# Fitting a nanobody to an ArsR/SmtB family regulator

A lone phenylalanine stands out in a binding site rich in arginines and histidines. The site belongs to the target, a metalloregulator ArsR/SmtB family transcription factor from Gemmatimonadota, and the binder is a nanobody. All structures and binding outcomes here come from computation rather than measurement.

Target sequence: MKKISRVFKALSDDTRLTIMGLVFRHGHLCVCETERILGISQSKASRHLRYLRDSGVLEDEREGLIINYRLPRDQNDELSTILAMLRELLAGRPIPDSGSVLVQMRAEREAA

Starting nanobody: EVQLVESGGGLVQAGGSLRLSCVASGIIDPNSVMAWYRQPPGNERDWVATIERKYPEYADSVKGRFTVSRDNAKNTLYLQMNSLEPEDTATYYCWDDDNNIWGQGTLVTVSS

The predicted pose of the binder on its target:
């Protein structure tokens, strides 16, 4: 029960729910992407992402100097069920326009 | 160095259908996220659909008309596009979150 409780506590925040919606759409986020999309400070973005990682809802993966936060590759049935429910609940809800900012940052990497 | 190659684009009349394919040259984690984005002429690249495992997600503008699916045995991501509209005209890009890479794109032109 403690692991389920930790997951729900981590998801019981509007900013972290928004982060999850972005991750569902775009695969992963780093701190800088989260800052720009949500309009929050670097320290707040880092704190939210680490909280989601520490709860087991996200995993981090280093890519050079950047840490990317994404869905766990290995999900037990409990987490998988919670995430499936969250996808359905978030599916019709507005989230910040992440498409133009995040996709532009990633498309510029392609052009280089 | 996984590479992604999209195919299946072309010219189609409004109301028609196309099926896009994105073939990966290497192994992609079957539990990872893959997505489709599109870039209309003169506009920024924008999100279309994402699939994580068996859980698809769609942009509001394509919901009900497009279906994303994935064949892990073939390392292939699909986008079935039905009831195409002129506004769907764009270059369609495959995104592989596991390797943080884009495909080269395939052009879809929908004539009225």
């Amino acid at each position: 029960m403690k692991k389920i409780s930790r997951v729900f506590k981590a998801l019981s925040d509007d900013t972290r729910l928004t982060i999850m919606g972005l991750v569902f759409r775009h695969g992963h986020l780093c701190v800088c992407e989260t800052e720009r999309i949500l309009g929050i400070s670097q320290s707040k973005a880092s704190r939210h992402l680490r909280y989601l990682r520490d709860s087991g809802v996200l995993e981090d993966e280093r890519e050079g100097l950047i840490i990317n936060y994404r869905l766990p590759r290995d999900q037990n049935d409990e987490l998988s069920t919670i995430l499936a429910m969250l996808r359905e609940l978030l599916a019709g809800r507005p989230i910040p326009d992440s498409g133009s900012v995040l996709v532009q940052m990633r498309a510029e990497r392609e052009a280089a | 160095e996984v590479q992604l190659v999209e195919s299946g684009g072309g010219l189609v009349q409004a109301g028609g259908s196309l099926r896009l394919s994105c073939v990966a040259s290497g192994i992609i984690d079957p539990n990872s996220v893959m997505a489709w984005y599109r870039q209309p002429p003169g506009n920024e690249r924008d999100w279309v659909a994402t699939i994580e495992r068996k859980y698809p997600e769609y942009a509001d503008s394509v919901k009900g008309r497009f279906t994303v699916s994935r064949d892990n045995a073939k390392n292939t991501l699909y986008l079935q596009m039905n009831s195409l509209e002129p506004e769907d005209t764009a270059t369609y890009y495959c995104w592989d979150d596991d390797n943080n890479i884009w495909g080269q794109g395939t052009l879809v032109t929908v004539s009225s």

Residues are numbered sequentially along each chain, with no antibody scheme. Each round makes replacements in the parent sequence, the best design so far, and is judged against it.

## Round 1

What happens with N31D in CDR1 and N100T in CDR3?

Computed binding goes down sharply. In the parent sequence, Asn31 hydrogen-bonds to the backbone of target Arg73, and Asn100 to target Glu63. The variant has no reliable placement on the target, and neither replacement can be singled out.

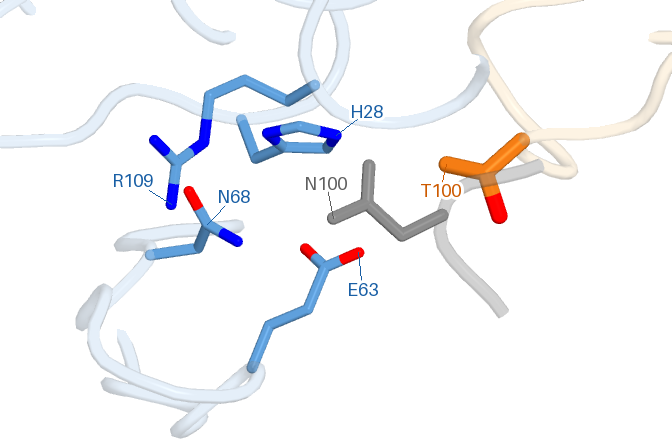
N100T near target His28, Glu63, Asn68 and Arg109, with the old side chain gray, the new one orange and target residues blue. Here and below, any dashes link polar atoms that lie close in one sampled model; the description keeps to bonds found in a majority of the models.

## Round 2

How does Y55R in CDR2 fare?

It is predicted to be very damaging. Binder Tyr55 rests against target Ala84 and Arg87, whereas the arginine variant finds no convincing fit. Repulsion from Arg87 is a plausible cause.

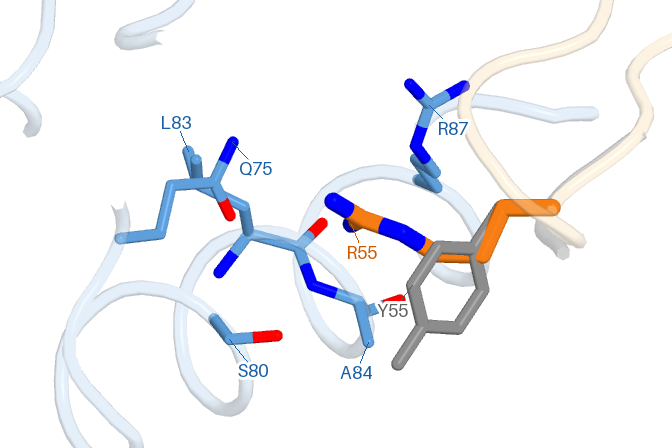
Y55R, overlaid on the earlier design's pose, near target Ala84 and Arg87.

## Round 3

What does E52W in CDR2 do?

It is predicted to strengthen binding. Binder Glu52 touches target Leu71, hydrogen-bonds to Gln75 and forms a salt bridge with Arg87. Tryptophan trades the polar bonds for packing against target Phe24, Leu71, Leu83, Ala84 and Arg87, suggesting that this largely hydrophobic patch suits a broad ring.

Elsewhere, binder Glu57 gains a salt bridge to target Arg25, while binder Asn31 lets go of target Arg73. E52W is carried forward.

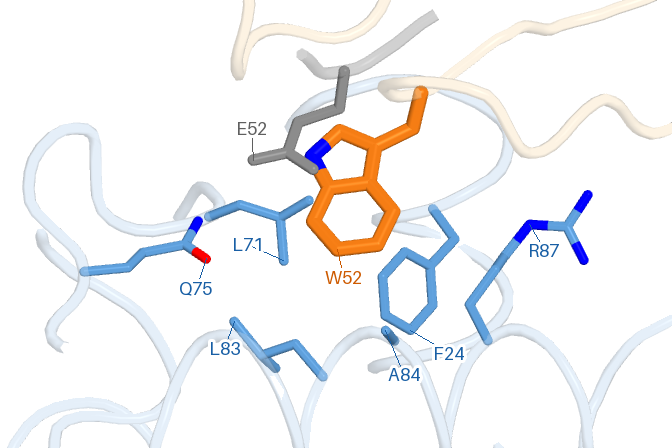
E52W among target Phe24, Leu71, Gln75, Leu83, Ala84 and Arg87.

## Round 4

What comes of pairing V33I in CDR1 with D97N in CDR3?

The pair is expected to help. Binder Val33 touches only target Gly27, while the longer isoleucine also reaches Phe24 and Leu71, probably extending the hydrophobic contact.

At binder position 97, asparagine gives up aspartate's bonds to target Arg70, keeps a hydrogen bond to His28 and adds one to the Gly27 backbone. The credit cannot be divided, and both replacements join E52W in the parent sequence.

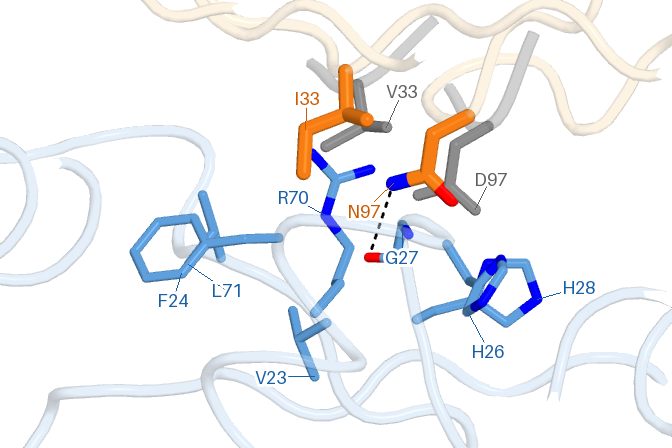
D97N and V33I near target Phe24, Gly27, His28, Arg70 and Leu71.

## Round 5

What is the effect of Y55L in CDR2?

It is predicted to be tolerated, without a gain, so Tyr55 stays. Leucine preserves the packing against target Ala84, Arg87 and Glu88 and the backbone hydrogen bond to Arg87. An aromatic ring seems unnecessary here.

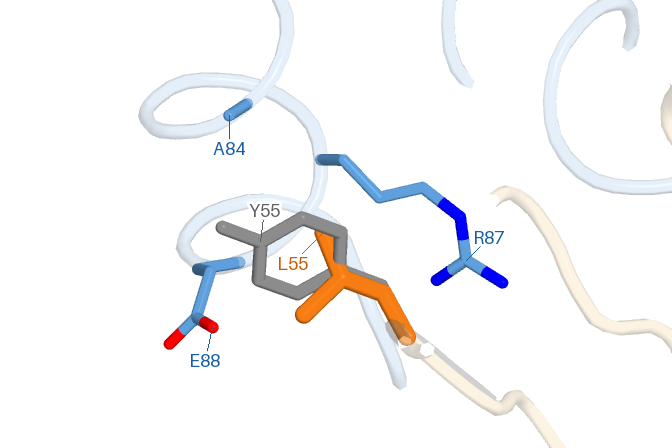
Y55L beside target Ala84, Arg87 and Glu88.

## Round 6

How do I33A in CDR1 and N100Y in CDR3 fare together?

This variant is expected to be a far weaker binder, and its position on the target is uncertain. Alanine may be too short to replace Ile33 against target Phe24, Gly27 and Leu71, and tyrosine may forfeit Asn100's hydrogen bond to target Glu63. Either could be responsible.

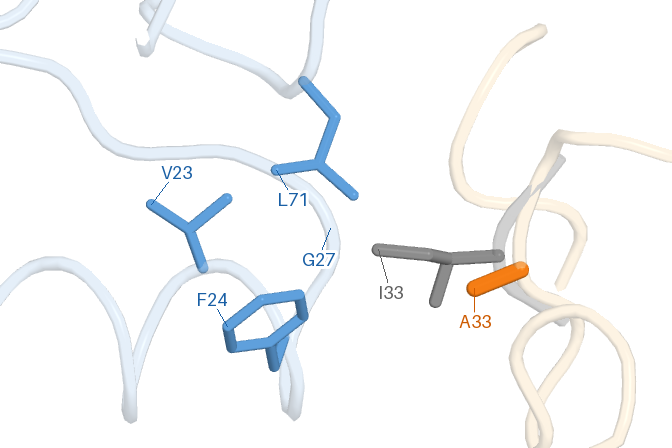
I33A, overlaid on the earlier design's pose, near target Phe24, Gly27 and Leu71.

## Round 7

What follows from R53Y and P56A, both in CDR2?

Computed binding goes down. Binder Arg53 hydrogen-bonds to target Gln75 and Ser80, while tyrosine finds no consistent partner. Ala56 only grazes target Arg87, and the backbone hydrogen bonds from binder positions 55 and 56 to that arginine disappear. The loss may stem from either replacement.

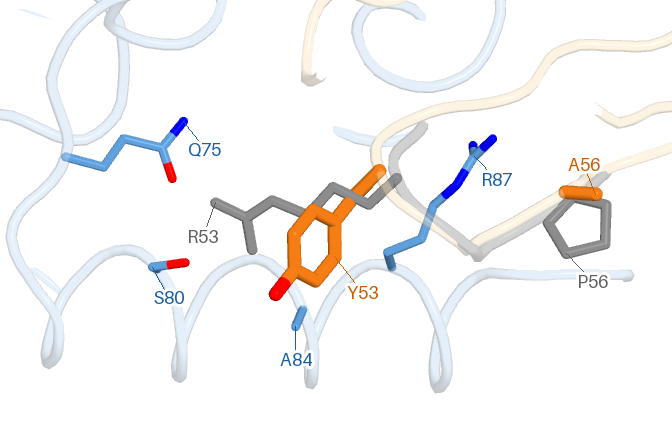
R53Y and P56A near target Gln75, Ser80, Ala84 and Arg87.

## Round 8

What does W52N do in CDR2?

It is expected to hurt greatly, and no dependable complex emerges. A small polar amide presumably cannot cover the patch around target Phe24, Leu71 and Leu83 as tryptophan does.

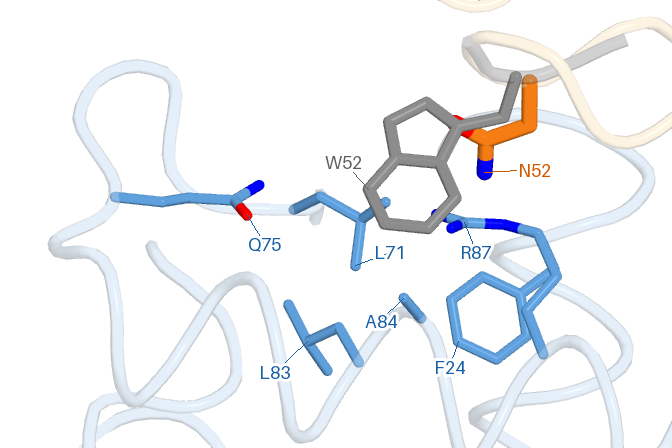
W52N among target Phe24, Leu71, Leu83, Ala84 and Arg87.

## Round 9

And W52F, at the same position?

It is predicted to weaken binding. Phenylalanine still meets target Phe24, Leu71 and Arg87 but misses Leu83 and Ala84. Tryptophan's size therefore seems to matter along with its aromatic character.

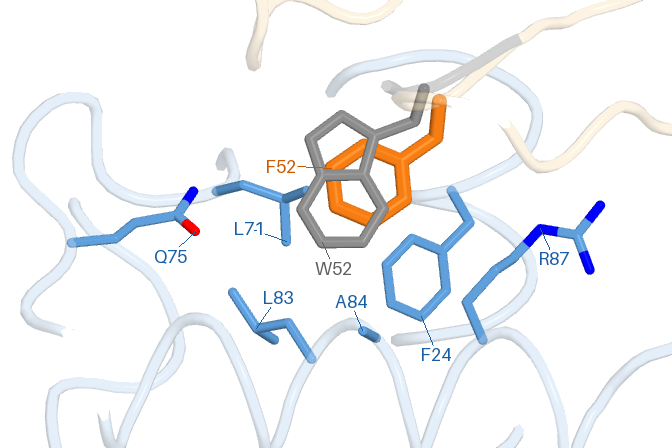
W52F among target Phe24, Leu71, Leu83, Ala84 and Arg87.

## Round 10

How does the design respond to P56W in CDR2?

The replacement is expected to hurt. Despite its bulk, tryptophan hardly reaches target Arg87, and binder positions 55 and 56 lose their backbone hydrogen bonds to it, as in round 7. Proline's rigid ring may help shape this loop.

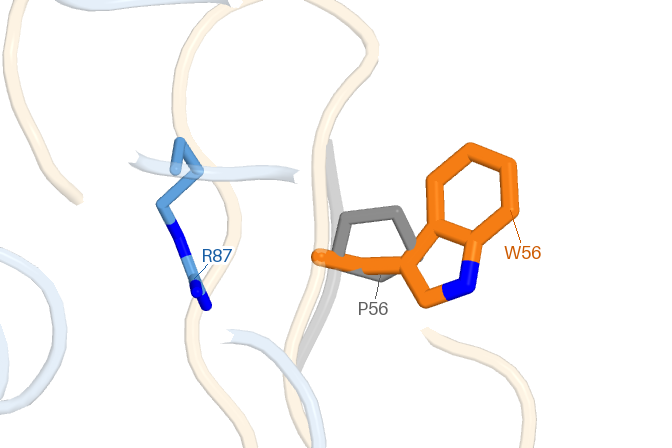
P56W beside target Arg87.

## Round 11

What happens with E57S in CDR2?

Computed binding goes down. Binder Glu57 forms salt bridges with target Arg25 and Arg87, touches Ala91 and hydrogen-bonds to the Gly92 backbone. Serine manages only a hydrogen bond to Arg87, probably because it is too short to span both arginines.

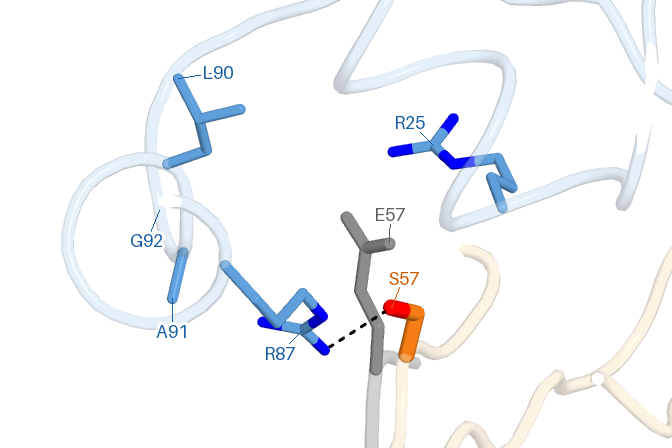
E57S near target Arg25, Arg87, Ala91 and Gly92.

## Round 12

Where does Y55H in CDR2 lead?

Computed binding stays about level, and the parent sequence keeps Tyr55. Histidine loses touch with target Ala84, but retains the contacts with Arg87 and Glu88 and adds a hydrogen bond to the latter. These changes may offset each other.

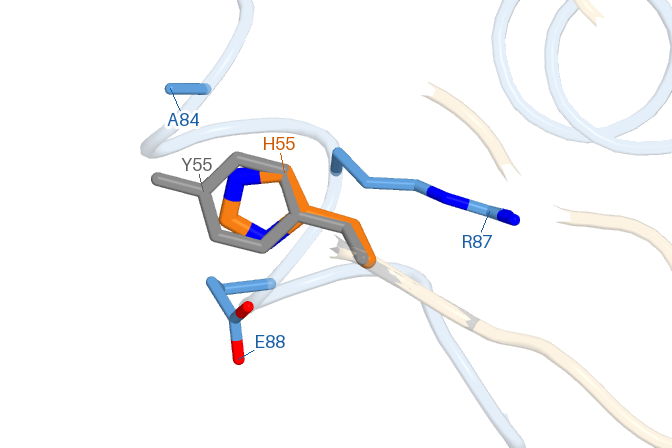
Y55H beside target Ala84, Arg87 and Glu88.

## Round 13

What is the result of I33K in CDR1?

It is predicted to be severely damaging, leaving no trustworthy bound structure. Binder Ile33 lies against target Phe24, Gly27 and Leu71, and burying a lysine's charge on that nonpolar surface is likely to be costly.

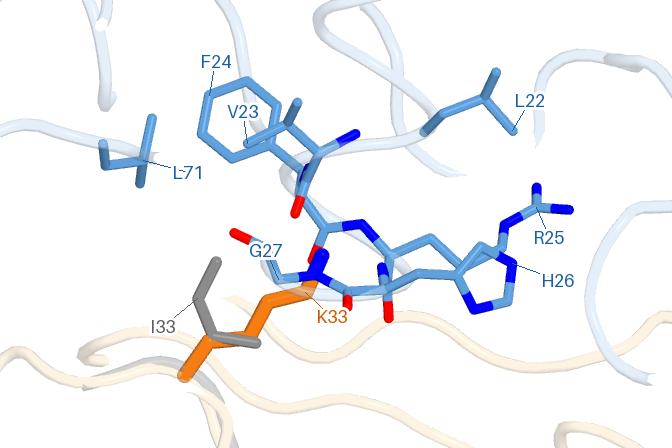
I33K, overlaid on the earlier design's pose, near target Phe24, Gly27 and Leu71.

## Round 14

What about T50I in CDR2 with D98E in CDR3?

Computed binding goes down steeply. Binder Thr50 hydrogen-bonds to the backbone of target Arg25, and binder Asp98 forms salt bridges with target Arg70 and Arg73. Isoleucine has no hydroxyl and glutamate holds its charge farther out, but the variant cannot be placed reliably, so both explanations remain guesses.

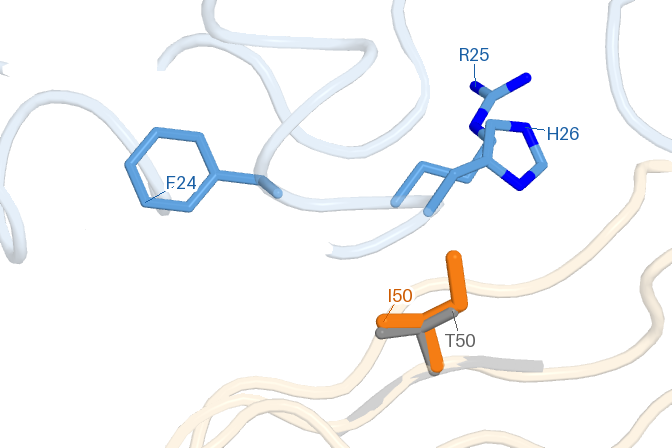
T50I, overlaid on the earlier design's pose, near target Phe24, Arg25 and His26.

## Round 15

How does E57T in CDR2 turn out?

The variant is expected to be a much weaker binder. Like serine, threonine replaces glutamate's salt bridges to target Arg25 and Arg87 with just a hydrogen bond to Arg87. The contacts do not explain why its penalty is larger.

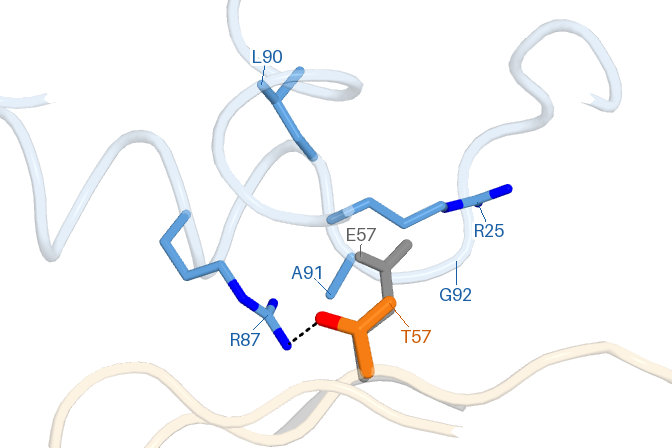
E57T near target Arg25, Arg87, Ala91 and Gly92.

## Round 16

And E57Q, at the same position?

It is predicted to be tolerated, with about the same result as Glu57, which stays. Glutamine forms no salt bridges, yet lies against both target Arg25 and Arg87 and hydrogen-bonds to Arg25 and the Phe24 backbone. Set beside serine and threonine, it suggests that reach and polarity count for more than charge.

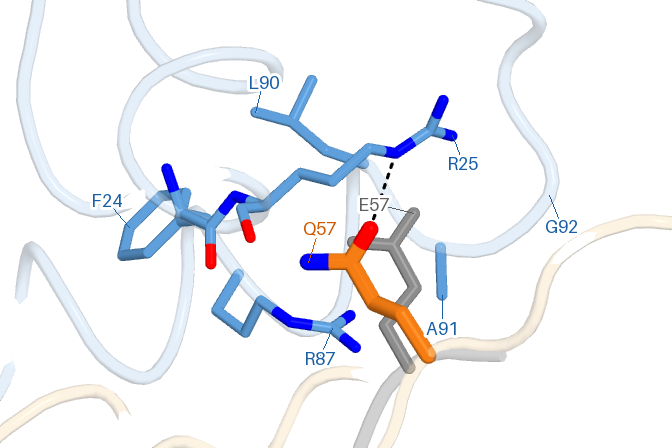
E57Q near target Phe24, Arg25, Arg87, Ala91 and Gly92.

## Round 17

What do P56L in CDR2 and N97Y in CDR3 do together?

They are predicted to weaken binding greatly, and the binding geometry becomes uncertain. Leucine may disturb Pro56's backbone hydrogen bond to target Arg87, while tyrosine may be too bulky for Asn97's place against target Gly27 and His28. Their effects cannot be separated.

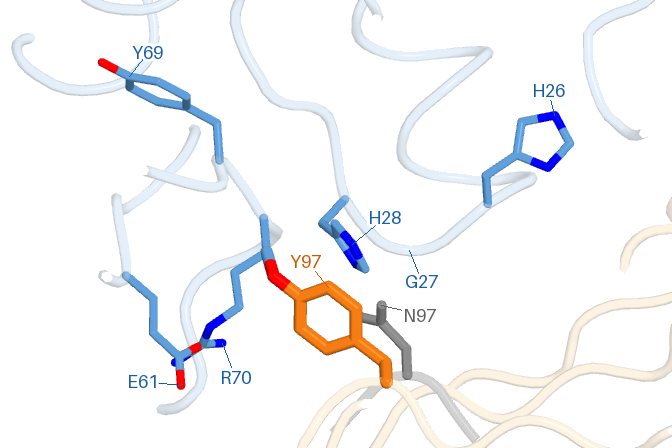
N97Y near target His26, Gly27, His28 and Arg70.

## Round 18

What is the effect of W95N in CDR3?

It is expected to hurt badly. Binder Trp95 lies across target His26, Gly27 and His28, whereas asparagine makes no lasting contact. The broad ring probably suits the surface left open by a glycine, which has no side chain.

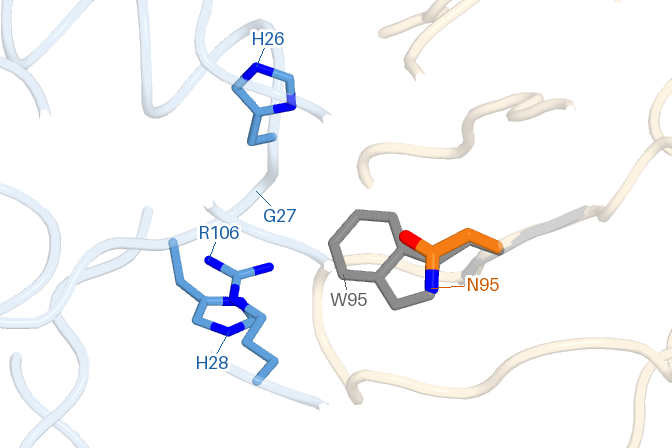
W95N near target His26, Gly27, His28 and Arg106.

## Round 19

What comes of W52E in CDR2 with D98K in CDR3?

The pair is predicted to be highly damaging, with no credible arrangement of the complex. Restoring Glu52 removes the ring that covers target Phe24 and Leu71, and lysine puts a positive charge where Asp98 pairs with target Arg70 and Arg73. Both plausibly contribute.

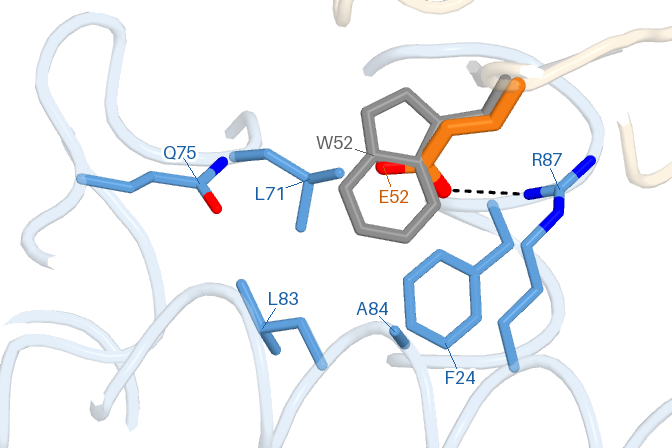
W52E among target Phe24, Leu71, Leu83, Ala84 and Arg87.

## Which design comes out best?

The round 4 design, carrying V33I, E52W and D97N, is the best overall and is expected to be a much stronger binder than the starting nanobody. Its interface is predicted with confidence.

Final sequence: EVQLVESGGGLVQAGGSLRLSCVASGIIDPNSIMAWYRQPPGNERDWVATIWRKYPEYADSVKGRFTVSRDNAKNTLYLQMNSLEPEDTATYYCWDNDNNIWGQGTLVTVSS

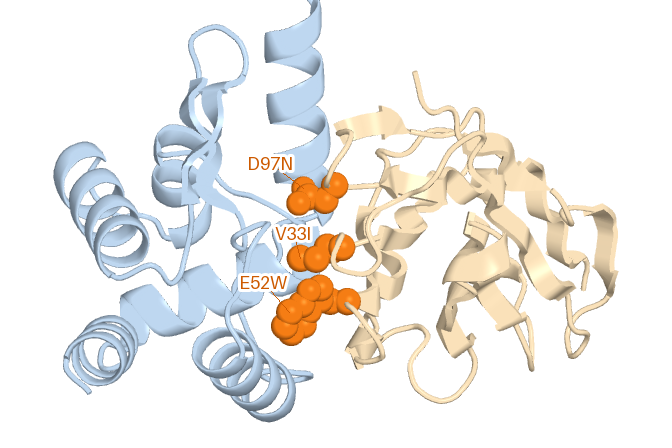
The whole final complex, with the target pale blue, the binder pale orange and side chains that differ from the start as orange spheres.

## What does this target want from a binder?

The predictions favor hydrophobic cover for target Phe24 and Leu71, supplied by tryptophan at binder position 52 and isoleucine at 33. They also favor tryptophan at binder position 95, over target His26 to His28.

Around this core, they favor a long polar side chain, glutamate or glutamine, at binder position 57 to reach target Arg25 and Arg87, along with proline at binder position 56. Neighboring position 55 accepts tyrosine, leucine or histidine. Binder Thr50, Arg53, Asn97, Asp98 and Asn100 supply polar bonds, but these positions change only in paired replacements, so their individual worth is uncertain. Framework contacts, such as binder Tyr37 with target His26 and Val103, remain untested.

The predictions argue against smaller side chains at binder positions 52 and 95, serine or threonine at 57, tryptophan at 56, lysine at 33 and arginine at 55.